# Editing a nanobody against ribosomal protein uS11

The starting design is a 118-residue nanobody that sits across strands and neighbouring helices of bacterial uS11, a protein of the small ribosomal subunit. All structures and binding outcomes here are computed predictions, with no assay behind them.

Target sequence: MAEKGKRGTRESAAARRRGKRIVTDGLAHIHSSYNNTIITFTDRQGRTIGWSSAGAAGFKGTRKSTAFAAQTAAEGVTTNMIENHGLKSVDVFVKGPGPGRESSIRAMHAGGLRINSITDVTPIPHNGCRPPKKRRP

Starting nanobody: QVQLQESGGGLVQAGGSLRLSCAASGTIFRLLQMGWYRQAPGKERELVAGIDSGGTTLYADSVKSRFTISRDNAKNTVYLQMNSLKPEDTAVYYCAASRKGGVVYAYWGQGTQVTVSS

The predicted pose of the binder on its target:
Amino acid sequence: MAEKGKRGTRESAAARRRGKRIVTDGLAHIHSSYNNTIITFTDRQGRTIGWSSAGAAGFKGTRKSTAFAAQTAAEGVTTNMIENHGLKSVDVFVKGPGPGRESSIRAMHAGGLRINSITDVTPIPHNGCRPPKKRRP
Amino acid sequence: QVQLQESGGGLVQAGGSLRLSCAASGTIFRLLQMGWYRQAPGKERELVAGIDSGGTTLYADSVKSRFTISRDNAKNTVYLQMNSLKPEDTAVYYCAASRKGGVVYAYWGQGTQVTVSS
């Protein structure tokens, strides 16, 4: 059984260093619904290195559904991925009809990421599992 | 300064359940983006689950449908309910928080060990 913490959180140099993997080429997932846009960056194995949403960027209510909210969220997380993980390029996977799809991608590019590809992934709502989709058709 | 304190780790048999808790202080909790990460020996730290201030959740594929992240703003606490535990879930679990919109988790707890035995 773990001993309770001494003073709650202390800066842990080792834990912080372990949390900062270098990922130069990764995946970007954009889920843009009518209500929100979620931007997620992963390594090539699909493990998340950072994410943000219009709600996480401080937008509330109907402002969460705007292209500007999506742009703002994407700008912030993109800057962080570049600065803290060395991200340089991404394959982009886009899901959903919301207004934030294009603005998120533009923010990634404007922030300095090379966009290797953009794939519109449609959910598979029936028949269970299929082989994982990649950048191929 | 944000301070995070985890609890609830321990030894459990495969198929069992644990609930991890993380109490936060030093800021307005309802505005935090919270998350749980884990790190097994010899492996990279990975995000297990996240929840933002608006209640949007995100899960690693390996834990979907088995784990649930939630928050109680009245208690300044985020939880990770872990059901149907497997030996592969054995790791140190870390609570993490971000203050300004959830871009990067800047504050980390010390971690709590979860060990799942067969």

Numbering is sequential along each chain, and residues belong to the nanobody unless marked as the target's.

Q33 in CDR1 and L58 in CDR2 rest against target W51, to which Y105 in CDR3 hydrogen-bonds. In CDR2, D52 and T56 hydrogen-bond to target S53 and N36, respectively. CDR3 also meets target A56 and N80, while framework E44 forms salt bridges with target R21 and R47.

## T56M

T56 hydrogen-bonds to target N36 and lies against target I38, both strand residues. With methionine here, predicted affinity is much lower, and no reliable pose emerges. Losing the polar group that meets target N36 is a likely cause.

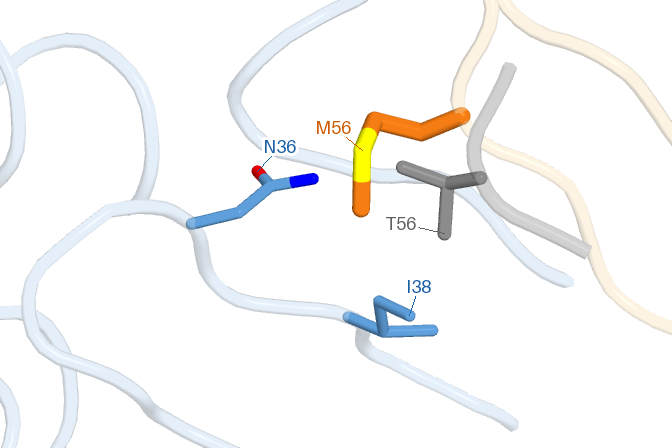
T56M beside target N36 and I38, with the old side chain gray, the new one orange and target residues blue. Here and below, any dashes link polar atoms that lie close in one sampled model; the text follows the consensus of the predictions, so the two can differ.

## G102Q/A106D

This variant edits two CDR3 residues: G102, whose backbone bonds to that of target A56, and A106, which has no lasting contact. Predicted affinity is higher, and the variant becomes the working design.

Q102 lies against target helix residues V77 and N80, while D106 only grazes target R18. The nanobody shifts, gaining backbone hydrogen bonds from G101 to target S52 and from V103 to target W51. The new seating may explain the gain, but neither edit can be credited alone.

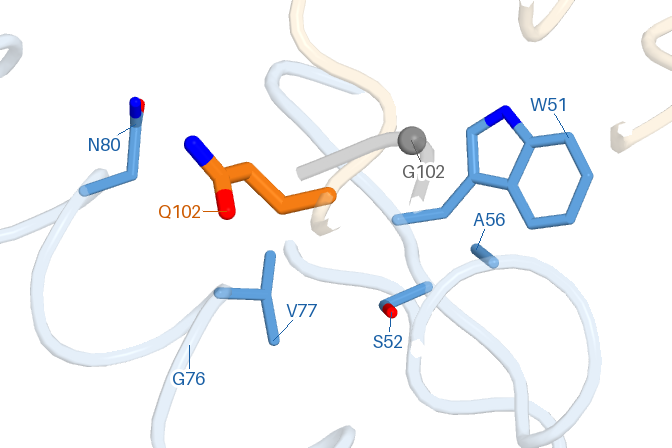
G102Q with target W51, A56, V77 and N80.

## D52S/T57F

In CDR2, D52 touches target W51 and A56 and hydrogen-bonds to target S53 and the target A56 backbone. T57 just brushes target I38. Replacing them with serine and phenylalanine leaves predicted affinity far lower.

The variant cannot be placed with confidence. Serine may be too short to replace aspartate's bonds, though the phenylalanine could also contribute.

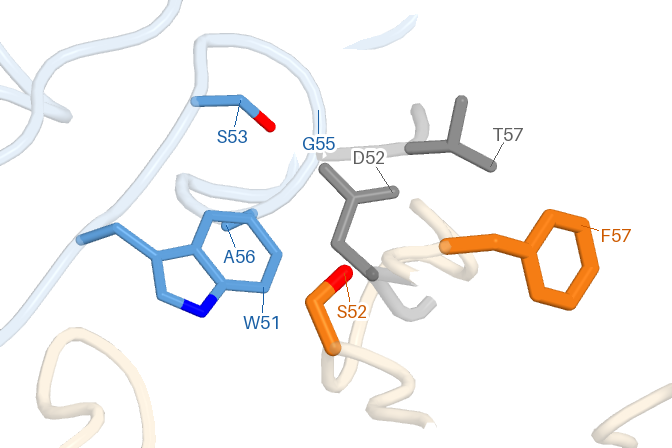
D52S/T57F with target W51, S53, G55 and A56.

## V104D

V104 in CDR3 rests on target N80, and aspartate puts a negative charge in its place. Predicted affinity is higher, so the edit is carried forward.

D104 forms a salt bridge with target K20 and hydrogen bonds to target N80 and H85. A carboxylate probably suits this polar, partly basic patch better than valine's methyl groups. Elsewhere, Q33 gains a bond to the target W51 backbone and Q102 one to target N80, while G101 loses its backbone bonds.

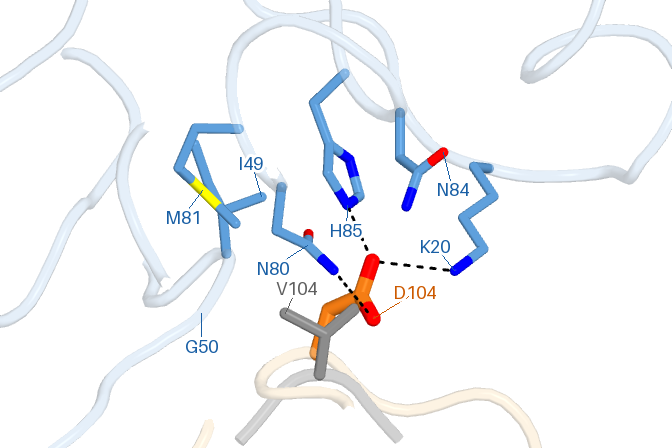
V104D with target K20, N80 and H85.

## G50P

G50 in CDR2 makes only glancing contact with target W51. Proline at this position gives much lower predicted affinity and no dependable pose. Its ring adds bulk and restricts the backbone, and either could disturb a site that may need glycine.

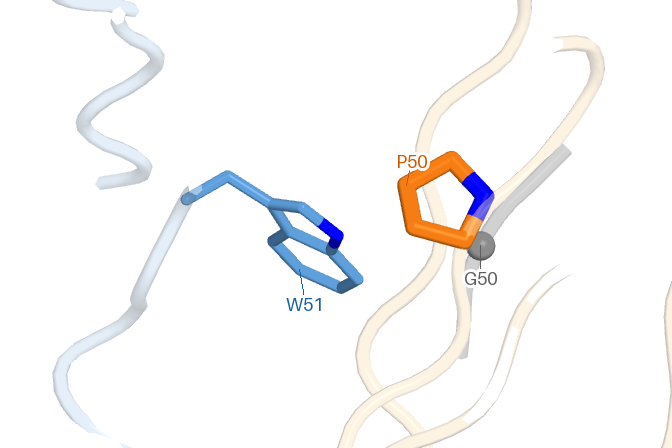
G50P near target W51, with the variant laid onto the earlier design's pose.

## G50S/T56I

Serine replaces G50 beside target W51, and isoleucine replaces T56, which now hydrogen-bonds to both target N36 and S53. The pair has far lower predicted affinity.

No convincing complex is modelled. Isoleucine keeps threonine's branching without its hydroxyl, and serine may crowd position 50, but their effects cannot be separated.

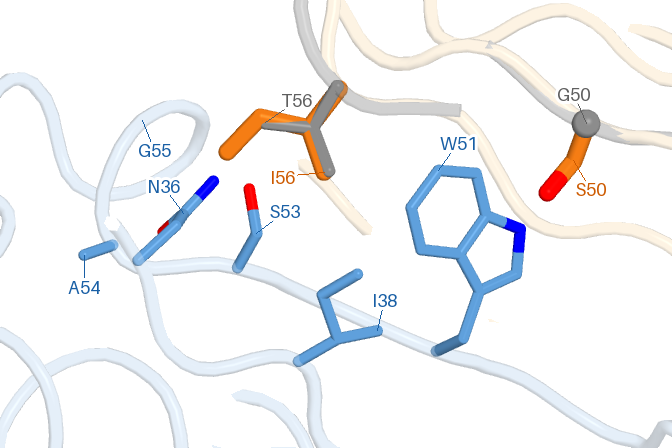
G50S/T56I laid onto the earlier design's pose, with target N36, I38, W51 and S53.

## Y105F

Y105 in CDR3 hydrogen-bonds to target W51, and phenylalanine keeps its ring while removing the hydroxyl. Predicted affinity is much lower.

F105 has no stable contact, the pose moves, and Q33 loses its hold on target W51. The hydroxyl seems to help position the nanobody in a way the ring alone cannot.

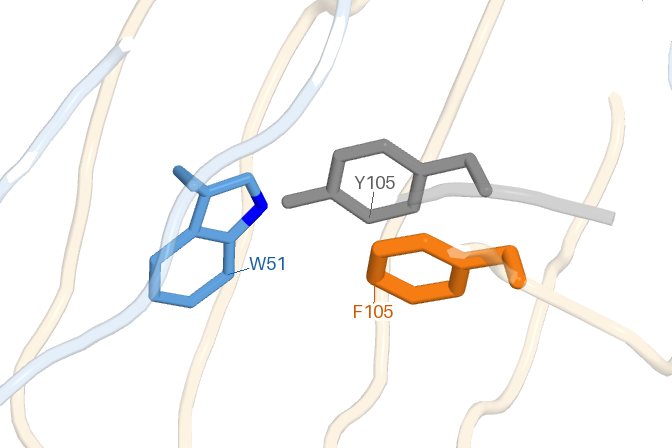
Y105F beside target W51.

## G54F/L58F

Two phenylalanines enter CDR2, replacing G54, which has no consistent contact, and L58, which leans on target W51. The result is far lower predicted affinity.

F54 reaches target G55 and K60, and F58 meets target T40, T48 and W51. However, the pose shifts, breaking Q33's bond to target W51 and D52's packing against it. The new contacts may come at the cost of more useful ones.

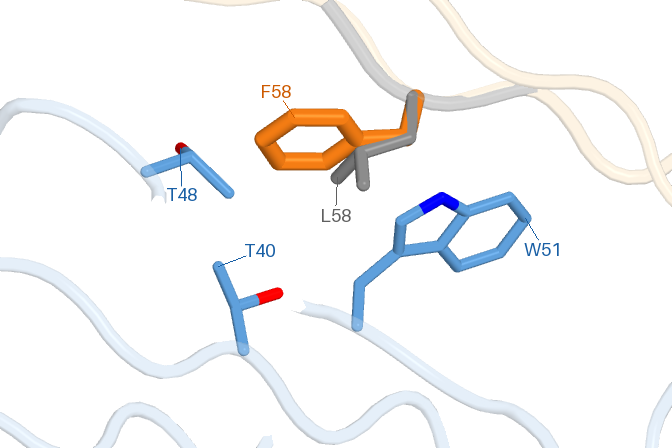
L58F with target T40, T48 and W51, the old binder laid onto the new pose.

## G50V

Valine adds a branched side chain at G50, which scarcely reaches target W51. Predicted affinity is sharply lower, and the pose is uncertain. As with proline, lack of room is a plausible reason: a glycine can matter for the space it leaves.

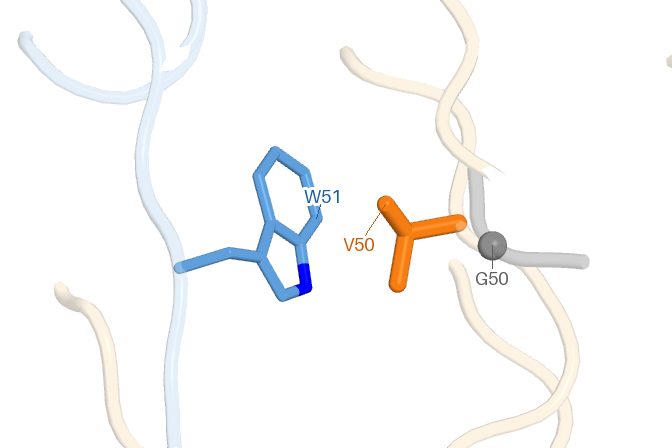
G50V beside target W51.

## Y105H

Histidine, a smaller polar ring, replaces the tyrosine that bonds to target W51. This variant's predicted affinity is much lower.

H105 finds no steady partner, and V103 loses its backbone bond to target W51. Together with Y105F, this suggests that the position needs both a polar group and tyrosine's reach.

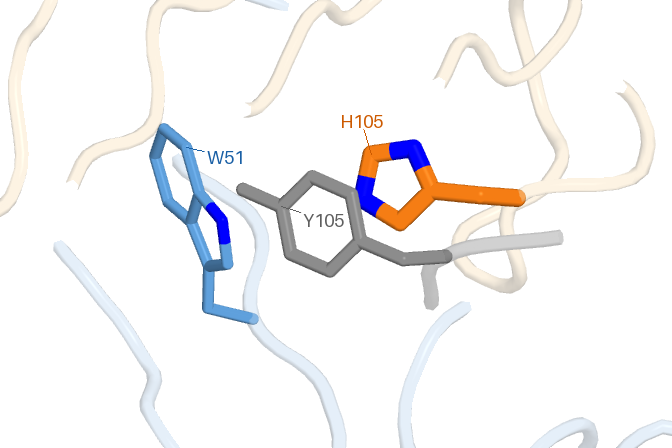
Y105H beside target W51.

## Q102T

Q102 in CDR3 hydrogen-bonds to target N80. Shortening it to threonine lowers predicted affinity.

T102 bonds to the backbone of target G76 and V77 and sits against target V77 and N80, but Q33 loses its contacts with target W51. Closer engagement of the helix may not repay that loss on the strand.

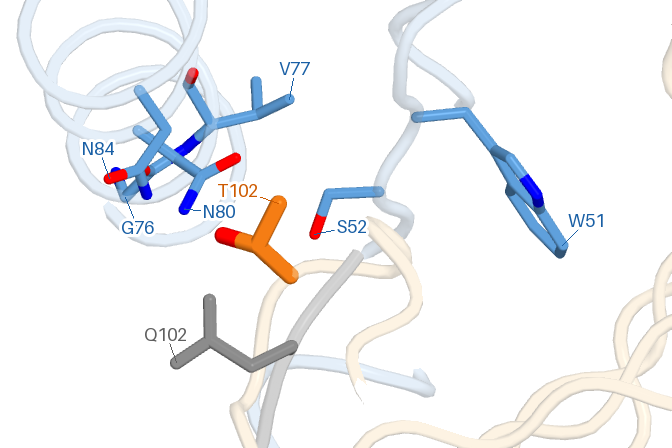
Q102T with target W51, G76, V77 and N80.

## Q33K

Q33 in CDR1 lies against target W51 and bonds to its backbone. With lysine, predicted affinity is higher, and the edit joins the working design.

K33 makes the same two contacts, as its long hydrocarbon stem and terminal amine allow. Q102's bond to target N80 and V103's to target W51 disappear, so the contacts do not explain the gain.

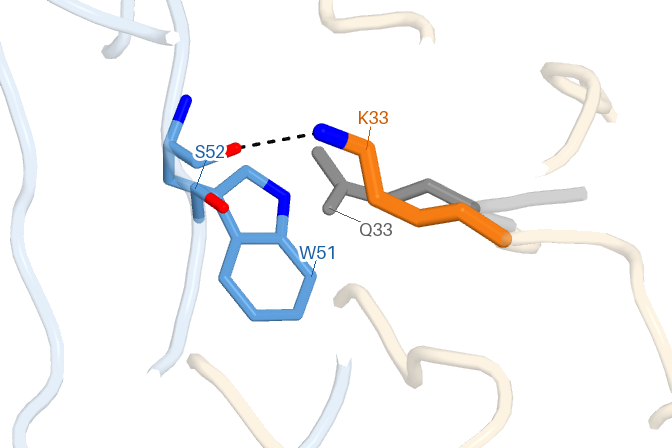
Q33K with target W51 and S52.

## K33V

Short, nonpolar valine replaces the lysine that now touches and bonds to target W51. Predicted affinity comes out far lower.

V33 contacts target W51 and A56, but the backbone bond is gone and the nanobody shifts. Position 33 probably needs a hydrogen-bond donor on a long side chain.

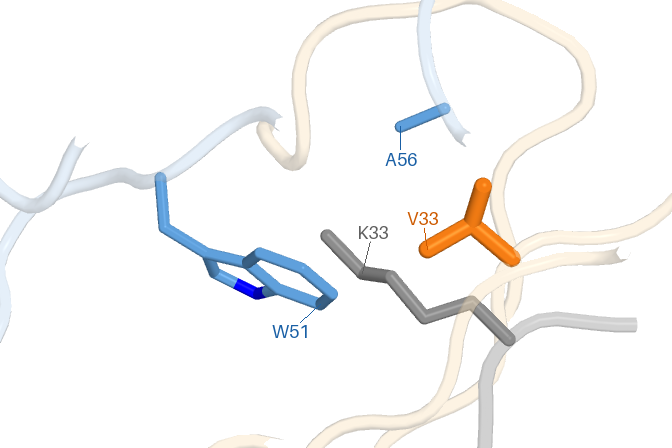
K33V with target W51 and A56.

## K33F/G50D

Phenylalanine replaces K33, which bonds to target W51, and aspartate replaces G50, which skims the same residue. Predicted affinity is much lower, with no trustworthy pose. Either the missing donor at 33 or the added bulk and charge at 50 could be responsible.

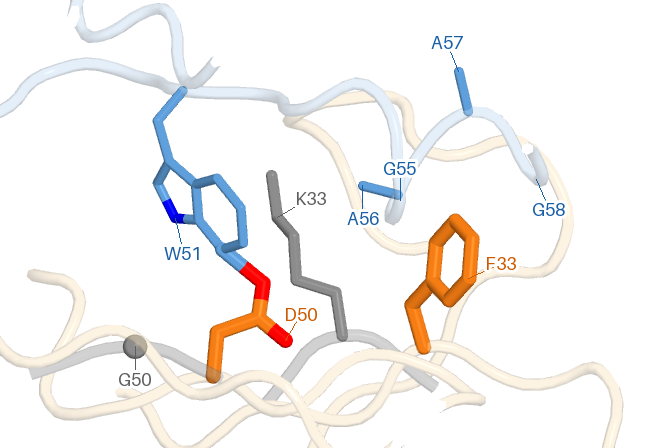
K33F/G50D with target W51, G55 and A56.

## V103E/Y105L

In CDR3, V103 rests on target V77 and N80, and Y105 bonds to target W51. Changing them to glutamate and leucine gives lower predicted affinity.

E103 preserves the helix packing, whereas L105 makes no lasting contact. The lost tyrosine bond is the likelier cause given the other edits at 105, although V103E is not tested alone.

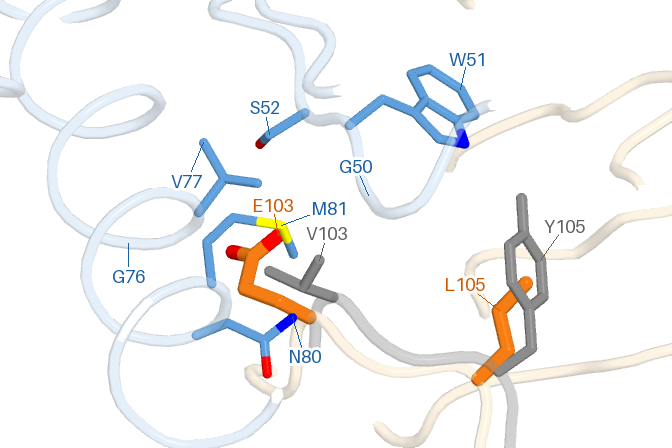
V103E/Y105L with target W51, V77 and N80.

## S53T

The nanobody's S53, in CDR2, lightly touches target A56, and threonine adds a methyl group. Predicted affinity is essentially unchanged, so the working design keeps serine.

The pose shifts and T53 has no regular contact, suggesting that this side chain contributes little.

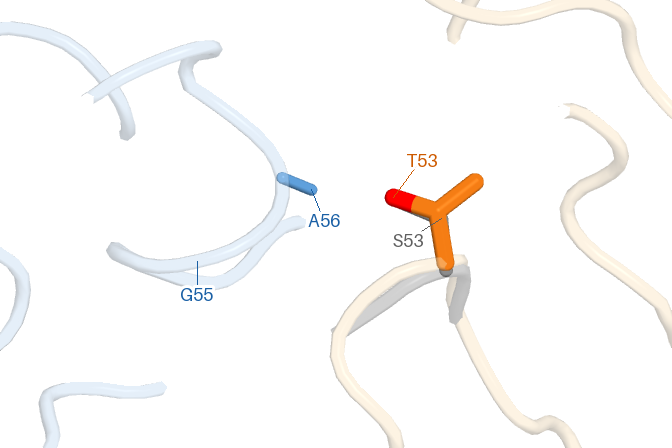
S53T with target G55 and A56.

## T56R/T57F

Arginine replaces T56, which bonds to target N36 and S53, and phenylalanine replaces T57 at the edge of target I38. Predicted affinity is lower.

R56 keeps both hydrogen bonds and adds packing against target N36 and A54, while F57 stays peripheral. D52 loses contact with target A56, and framework E46 with target R47. Arginine can supply the polar contacts, but the bulk of either new residue may unsettle others.

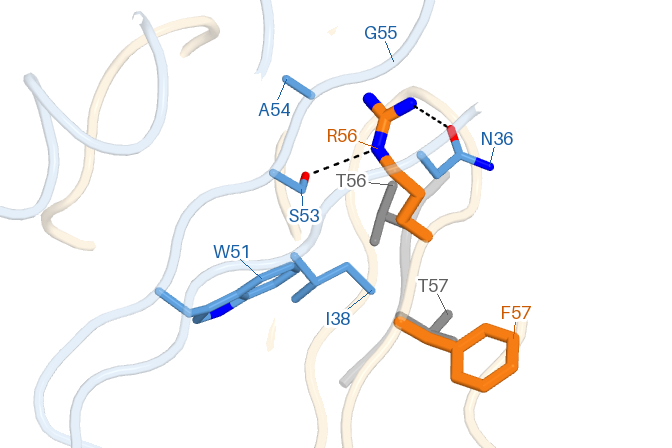
T56R/T57F with target N36, I38, S53 and A54.

## L58F

L58, lying against target T40 and W51, now becomes phenylalanine without an accompanying edit. Predicted affinity is far lower.

F58 touches target T48 and W51 in a shifted pose. D104 gains a bond to target N84 but loses its salt bridge with target K20. The larger ring appears to displace the nanobody, with effects that reach CDR3.

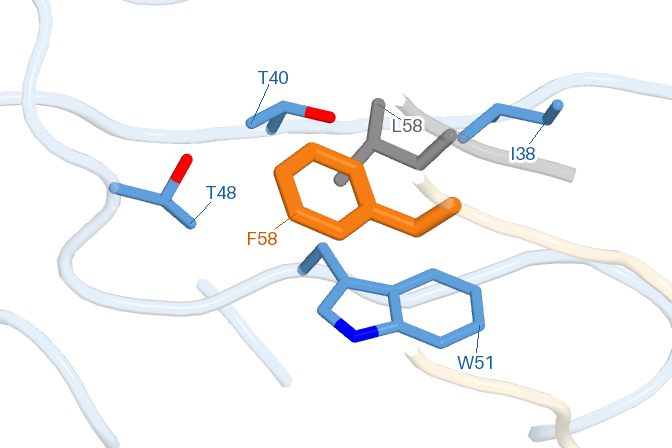
L58F with target I38, T40, T48 and W51.

## The final design

The best design carries Q33K/G102Q/V104D/A106D. Its predicted affinity is much higher than the starting design's, and its interface is modelled with confidence.

Final nanobody: QVQLQESGGGLVQAGGSLRLSCAASGTIFRLLKMGWYRQAPGKERELVAGIDSGGTTLYADSVKSRFTISRDNAKNTVYLQMNSLKPEDTAVYYCAASRKGQVDYDYWGQGTQVTVSS

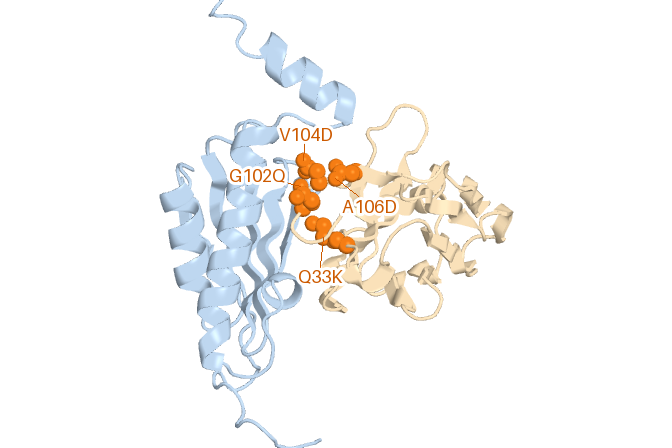
The whole final complex, with the target pale blue, the nanobody pale orange and side chains that differ from the start as orange spheres.

## What uS11 wants from a binder

The predictions favor a close fit around target W51: lysine at 33 to reach its backbone, leucine at 58 to lie against it, and tyrosine at 105 to hydrogen-bond to it. Nearby, they favor compact polar residues, with D52 bonding to target S53 and T56 to target N36 and S53.

Along the helix, V103 supplies packing against target V77 and N80, and aspartate is preferred at 104 to engage target K20, N80 and H85. Q102 and D106 are favored as a pair, though neither holds a steady contact in the final model. Framework E44, E46 and L47 cover the target's R47 and T48 loop.

The predictions argue against replacing G50, removing the hydrogen-bonding groups at 33, 56 or 105, and enlarging L58 to phenylalanine. Extra contacts tend not to pay when they disturb the bonds to target W51 or the salt bridge to target K20.